# Designing a minibinder against a DUF2867 protein

Target, a DUF2867 domain-containing protein from Nitrogeniibacter aestuarii: MKHASRTGASPGMDDVGCDAAPDYIDEFSTVLERDDVEEWEMVAALFHSAPGWFDVLARLRDRIVRLFGLKTASNNPRVIPPPYLPGMRMGFFRVIHVVPGEALLGDEDTHLDFRTALRLKRDGGRTCLTVSTAVHTRNRFGRIYLALVRPVHRLVVPIMLKGMARILTTRSLPANFYSRART

Starting binder, 73 residues: SLEEYEKNNSFDKVERFMRMSFAFYKENPDEIKEDIEVMKFFLKLFLERAKKQGKSTEFIEEYLKFLDELEKQ

Co-folded model of the target and the binder:
Amino acid sequence: MKHASRTGASPGMDDVGCDAAPDYIDEFSTVLERDDVEEWEMVAALFHSAPGWFDVLARLRDRIVRLFGLKTASNNPRVIPPPYLPGMRMGFFRVIHVVPGEALLGDEDTHLDFRTALRLKRDGGRTCLTVSTAVHTRNRFGRIYLALVRPVHRLVVPIMLKGMARILTTRSLPANFYSRART
Amino acid sequence: SLEEYEKNNSFDKVERFMRMSFAFYKENPDEIKEDIEVMKFFLKLFLERAKKQGKSTEFIEEYLKFLDELEKQ
Repeated sequence: MKHASRTGASPGMDDVGCDAAPDYIDEFSTVLERDDVEEWEMVAALFHSAPGWFDVLARLRDRIVRLFGLKTASNNPRVIPPPYLPGMRMGFFRVIHVVPGEALLGDEDTHLDFRTALRLKRDGGRTCLTVSTAVHTRNRFGRIYLALVRPVHRLVVPIMLKGMARILTTRSLPANFYSRART
Repeated sequence: SLEEYEKNNSFDKVERFMRMSFAFYKENPDEIKEDIEVMKFFLKLFLERAKKQGKSTEFIEEYLKFLDELEKQ
């Protein structure tokens, strides 16, 4: 069920915004026994599946920068209920788009650009949920950060995806998220 | 001295991630091949920081040796 790709040819990752293949790419998929998962549910489930994971990534980046005496940006890891509109921020992610079948998140800074695509494909009462990540580094600090994070990312993302699947199958997001999605 | 405390705390946390990455790349050497020079650059800066802060350098030197050997392949 799980698989990773390190090639630059993964679908949905071509929109990282550069001519060259990304410096890092992976993709993991799982199947849900639901056929009515909505795109906002994927986004919310991502942030609820491993609440400390994104904080760990941000803290690692900040610690590398601080170790060498550079300034860090402040970061608010607030998880916001739907709707999820382009330009909205949650932690270090920005919503780029939420369209039928796909939510694209990411950001850019002076060190690297990254994208995380959440995709769903409905088939026969089930849904295939895919999480894809692409990173393009801009400088040596970005490459250092990527080399440190790559092993953790490859180990944690499958765990996070299983957590997302559990949340989506059991519909266990906070109740106000469901009510906000209906209004 | 507050600044020094924060730099020591940052060193220990970065070292923890470095140890995880070393363990991973020892088992997955192809994953670091395109970034050997960048990682060696960072490790050399990290080594100088360790000496300045009185931290052990053995882990950092082991990691550098591993990358040197991998580069020869």

The site is helical and draws on two stretches of the target, W53 to F68 and R140 to R154. It combines hydrophobic residues, including L60, I64, L67, F68, I144, L148 and P151, with many arginines. The binder meets it through helices 1 and 3, with further contacts from helix 2 and the adjoining loop. All structures and changes in binding here come from computation, not experiment.

Every round mutates the binder, starting from the best design so far and being compared with it.

## Around target P151, R140 and R143

Round 1 tries F24K in helix 1, where the phenylalanine rests against target P151. The mutation is predicted to diminish binding greatly and is dropped. The variant has no reliable modelled placement, so the cause is uncertain. Losing the ring and adding positive charge near target R150 and R154 may both matter in this particular design.

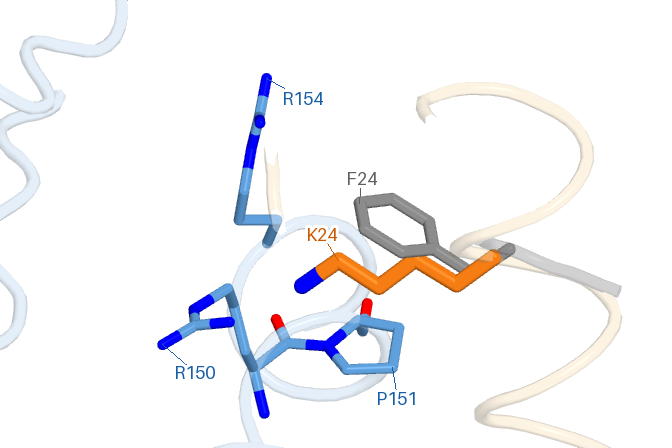
F24K, overlaid on the earlier pose near target R150, P151 and R154, with the old side chain gray, the new one orange and target residues blue. Each close-up shows one of several predicted models, with close polar atoms joined by dashes; the text follows the consensus of the predictions, so the two can differ.

Round 2 makes E37D in helix 3, shortening a glutamate that only grazes target R140. Predicted binding is improved, and D37 is carried forward. The aspartate forms a salt bridge with target R143. Since the charge is the same, the gain probably comes from better placement of the carboxylate.

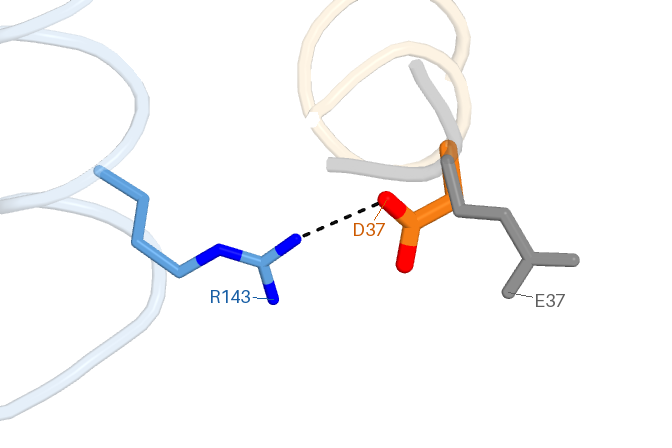
E37D beside target R143.

One turn along, binder F41 lies against target R140, and round 3 tests F41R. The variant is a poorer predicted binder and is set aside. The new arginine puts its positive charge close to R140, so repulsion is the likely cost.

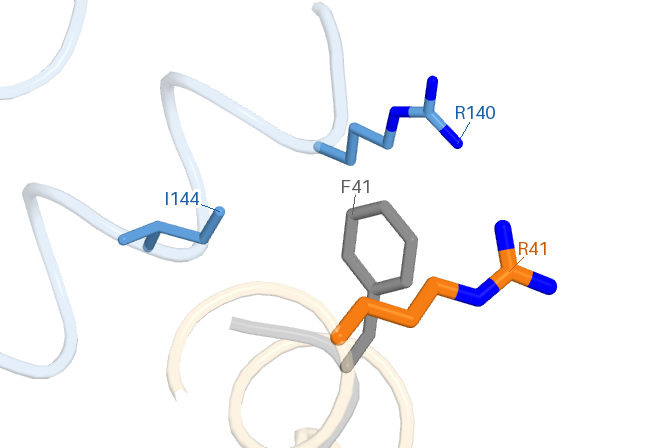
F41R with target R140 and I144.

## The hydrophobic center and the face around target R63

Round 4 combines F17W+S21M+F46W. In helix 1, F17 touches target V56, L60 and V152, and S21 touches L148; in helix 3, F46 touches target L67. The set is computed to be unfavorable and is not kept. W17 gives up V56 but hydrogen bonds to the L148 backbone, M21 additionally reaches P151, and W46 stays on L67. Elsewhere, binder S10 and V14 lose target R63, while binder F24 and E31 gain contacts. The added bulk may shift helix 1, but no single mutation can be blamed.

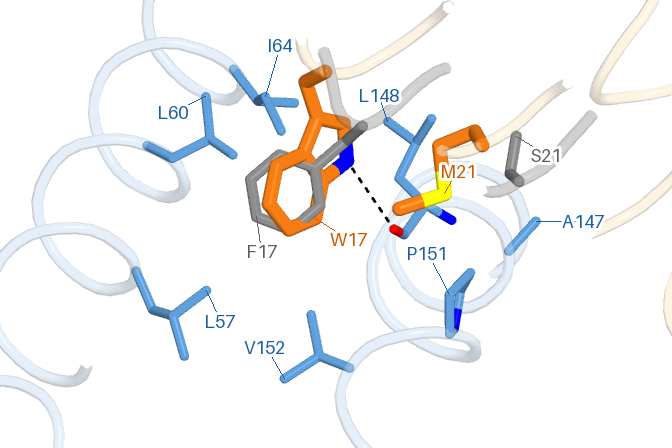
F17W and S21M among target L57, L60, I64, A147, L148, P151 and V152.

Round 5 introduces K13F in helix 1, replacing a lysine that leans on target R63. This is predicted to boost binding greatly, and F13 joins the best design so far. The ring lies across target R59, L60 and R63, and binder F42 gains contact with target I64. The mutation probably both removes a like charge and covers nonpolar surface, which arginine offers along its stalk.

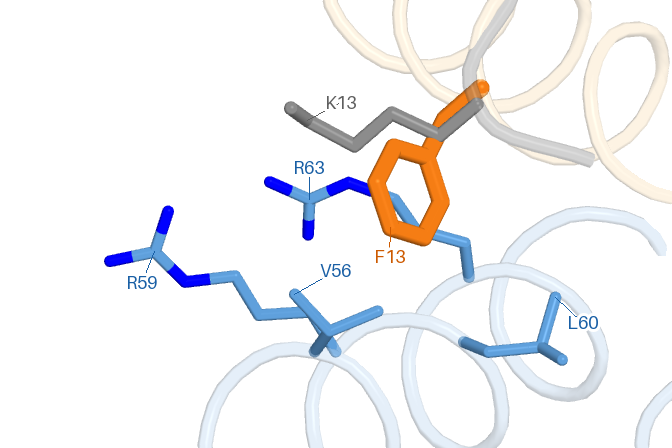
K13F with target V56, R59, L60 and R63.

Binder S10, a turn earlier, contacts target R63 and L67. With S10D in round 6, predicted binding is essentially unchanged, so the serine stays. The aspartate keeps those contacts and adds salt bridges to target R63 and R66, while binder F42 loses I64. Exposed salt bridges may do little more than repay the cost of displacing water.

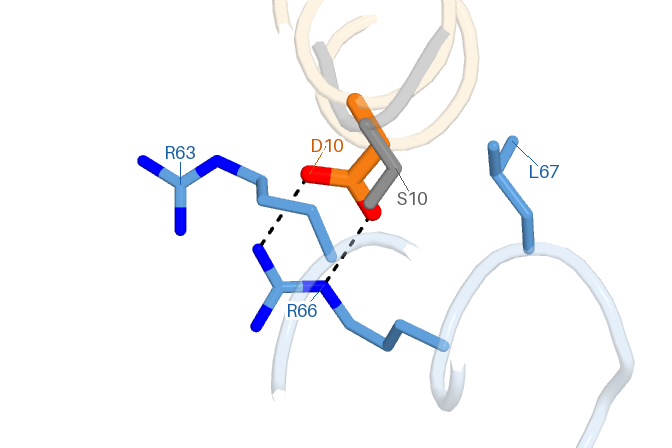
S10D near target R63, R66 and L67.

Round 7 tests F13Y, adding a hydroxyl to the ring that covers target R59, L60 and R63. The two designs are about level by the score, and phenylalanine is retained. Tyrosine preserves the packing and hydrogen bonds to the target V56 backbone, but binder M39 loses target L148 and binder R49 loses its hydrogen bond to L67. The ring seems to be what counts.

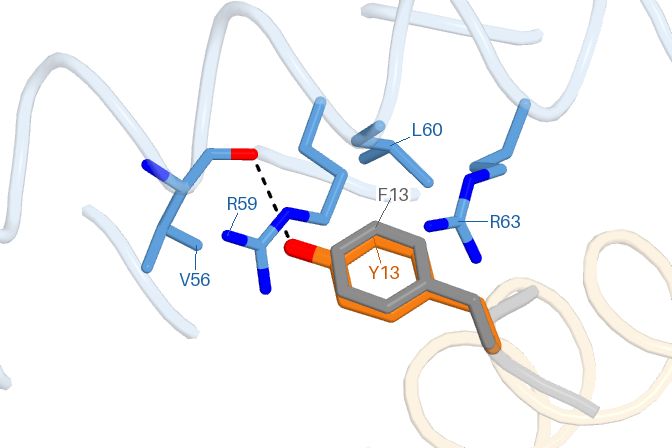
F13Y with target V56, R59, L60 and R63.

In round 8, E6L replaces a helix 1 glutamate that just brushes target R66. Predicted binding hardly moves, and the mutation is left out. The leucine makes only glancing contact with target R63, suggesting that this position is too peripheral to contribute much.

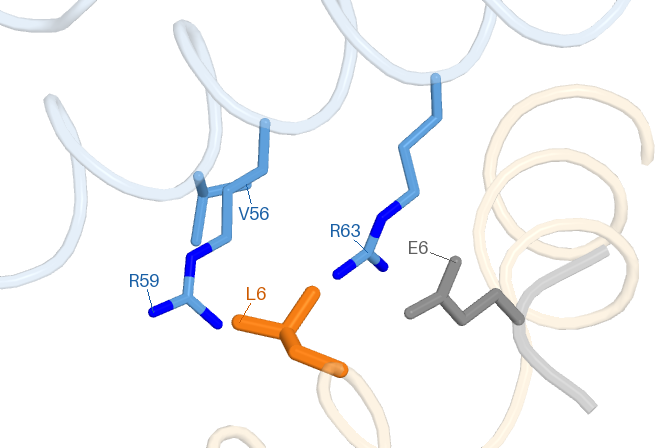
E6L near target V56, R59 and R63, with the old binder overlaid on the new pose.

## Aromatic contacts across the site

Round 9 makes F24Y, at the ring resting on target P151. The mutation is computed to be neutral and is not adopted. Tyrosine keeps the proline contact and adds a hydrogen bond to target R154, which may be worth little at an edge open to water.

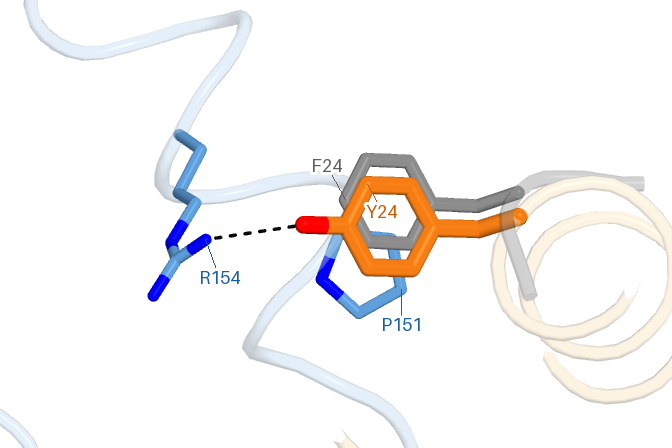
F24Y beside target P151 and R154.

Its neighbor Y25 sits on target A147 and P151 and hydrogen bonds to the A147 backbone. Round 10 tries Y25W, which proves neither a better nor a poorer predicted binder, so Y25 remains. Tryptophan loses the hydrogen bond but also reaches target L148, and binder F17 and S21 gain contacts nearby. The gains and the loss may cancel.

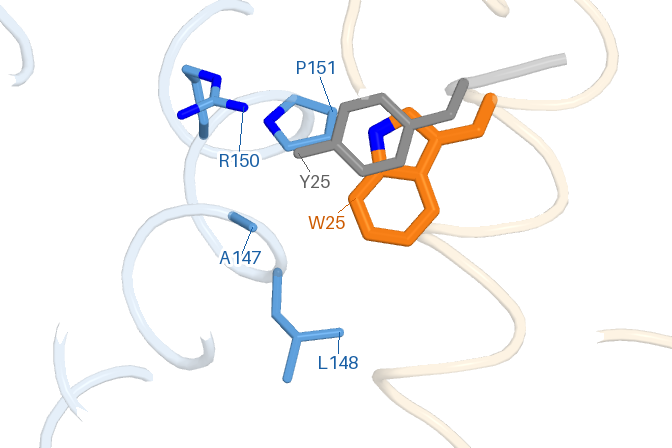
Y25W with target A147, L148, R150 and P151.

Round 11 tests F42D in helix 3, where the ring nestles among target I64, F68 and I144. Predicted binding is sharply reduced, and the mutation is discarded. Aspartate still touches F68 and I144 but not I64, and binder F46 loses target L67. A charge in this hydrophobic patch probably sheds water without finding a partner, even though the wider site is positive.

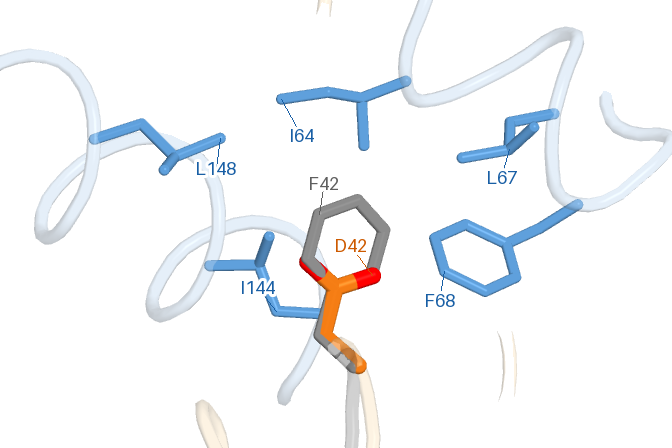
F42D among target I64, L67, F68, I144 and L148.

Round 12 applies F13S to the ring spanning target R59, L60 and R63. The variant is far inferior by the score, and F13 stays. Serine touches and hydrogen bonds to R63 but reaches neither R59 nor L60. Together with the lysine and tyrosine results, this suggests that broad aromatic coverage matters here, beyond simply avoiding positive charge.

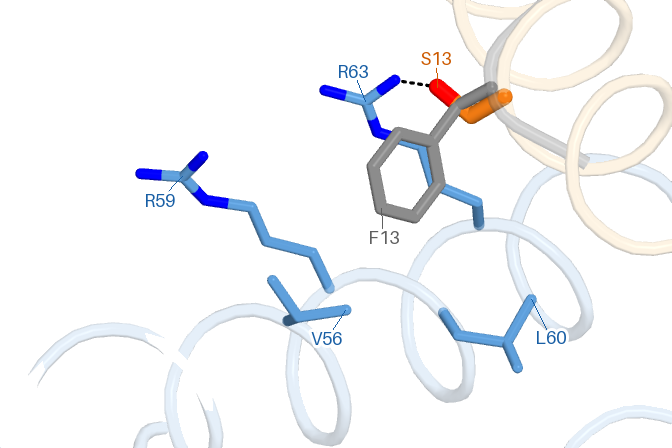
F13S with target V56, R59, L60 and R63.

## The rim of the interface

Round 13 combines S10D+F24K+F41E. Beforehand, binder S10 touches target R63 and L67, F24 touches P151, and F41 touches R140. The combination is computed to be favorable, and all three mutations are carried forward. D10 forms salt bridges with target R63 and R66, K24 still lies on P151, and E41 pairs with R140. Binder F13 gains target V56 and binder F17 gains W53 and L148, while binder M20 and F46 lose contacts.

E41 is a plausible contributor, given the result with arginine there, but it is never tested alone. S10D is neutral by itself, and F24K is strongly unfavorable in the starting design. The contacts do not explain why K24 is now tolerated, but position 24 evidently does not always need a ring.

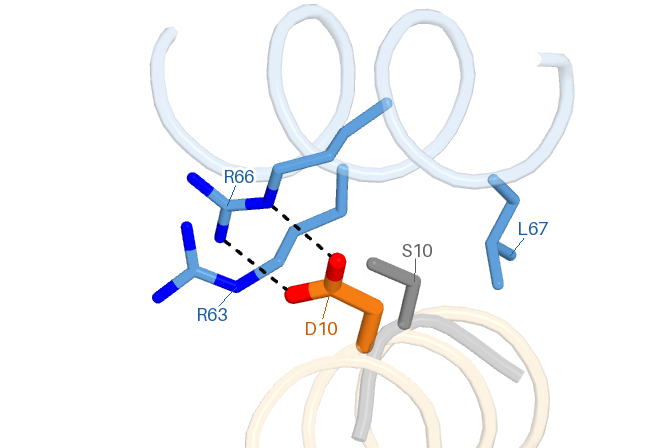
S10D, one of this round's mutations, with target R63, R66 and L67.

Round 14 makes E31D in helix 2, where the glutamate has a salt bridge to target R154 and a backbone hydrogen bond to R150. Predicted binding is much the same, so E31 is kept. Aspartate makes both interactions too, suggesting that either length of acid serves.

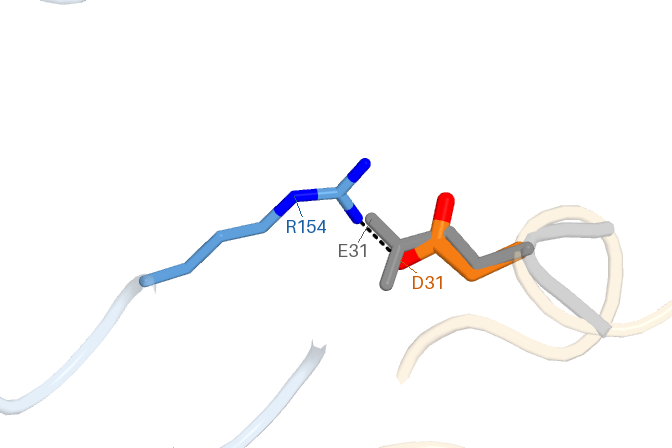
E31D beside target R154.

Round 15 tries F13W+E31Q+L45E. Binder F13 covers target V56, R59, L60 and R63, E31 engages R150 and R154, and L45 in helix 3 lies on F68. Together they are predicted to diminish binding, and none is kept. W13 covers the same residues, Q31 trades the R154 salt bridge for a hydrogen bond and packing, and E45 puts a charge against F68. Binder M18 and S21 also lose target L148, and binder D37 loses a salt bridge to R140. The charge changes are plausible costs, but their effects cannot be separated from the larger ring's.

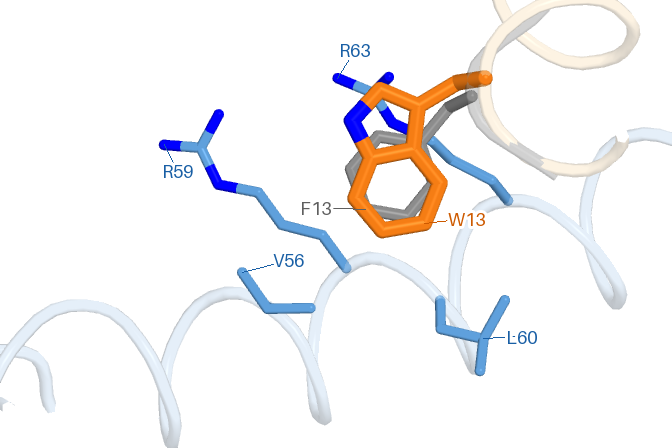
F13W, one of this round's mutations, with target V56, R59, L60 and R63.

Round 16 tests D10L+E34R+D37M. Binder D10 pairs with target R63 and R66, E34 in the loop has a backbone hydrogen bond to R143, and D37 pairs with R140 and R143. The result is a much poorer predicted binder and is rejected. No dependable bound arrangement emerges, so new contacts cannot be read. Removing acids and adding an arginine opposite so positive a surface is the likely problem, though each mutation's share is unknown.

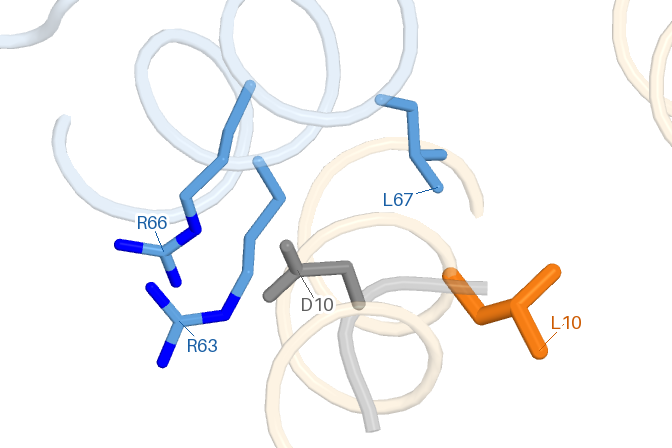
D10L, one of this round's mutations, overlaid on the earlier pose near target R63, R66 and L67.

In round 17, K7G replaces a helix 1 lysine that makes only faint contact with target L67. Predicted binding is reduced, and K7 stays. Glycine has no consistent target contact, and binder S21 loses its hydrogen bond to the target L148 backbone. So small a direct loss hardly explains the result; glycine may instead loosen the helix.

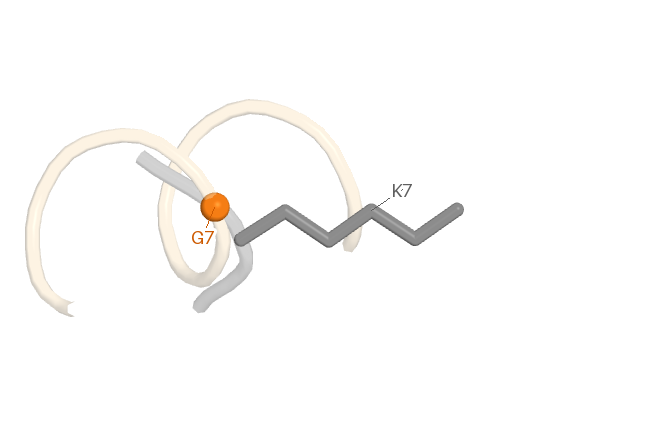
K7G, with no target residue close enough to be drawn.

## The interface as a whole

The best design overall comes from round 13 and carries S10D+K13F+F24K+E37D+F41E. It is a far better predicted binder than the start, with a confidently modelled interface.

Its sequence: SLEEYEKNNDFDFVERFMRMSFAKYKENPDEIKEDIDVMKEFLKLFLERAKKQGKSTEFIEEYLKFLDELEKQ

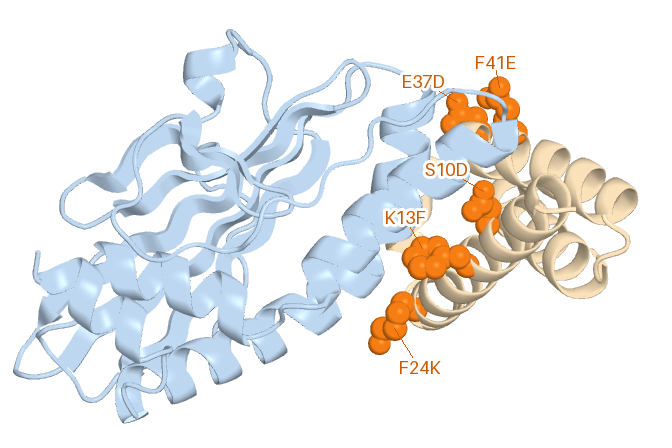
The final complex, with the target pale blue, the binder pale orange and side chains that differ from the start shown as orange spheres.

The predictions favor a hydrophobic center bordered by acids. Binder position 13 wants an aromatic ring, phenylalanine or tyrosine, over target R59, L60 and R63. Position 42 favors phenylalanine over aspartate in the patch around target F68 and I144. Binder V14, F17, M18, V38, M39 and L45 complete the modelled core, though none is tested alone, and position 25 accepts tyrosine or tryptophan.

At the border, aspartate is favored over glutamate at binder position 37, facing target R140 and R143. Binder D35 and E41 also pair with arginines, as does either acid at position 31 and D10, which brings no predicted gain alone. Position 6 appears to matter little, and the effect of lysine at 24 depends on the rest of the design.

The predictions argue against positive charge at binder positions 13 and 41, serine at 13, an acid at 42, glycine at 7, and stripping several border acids at once. Extra bulk or an extra hydrogen bond does not by itself promise better predicted binding.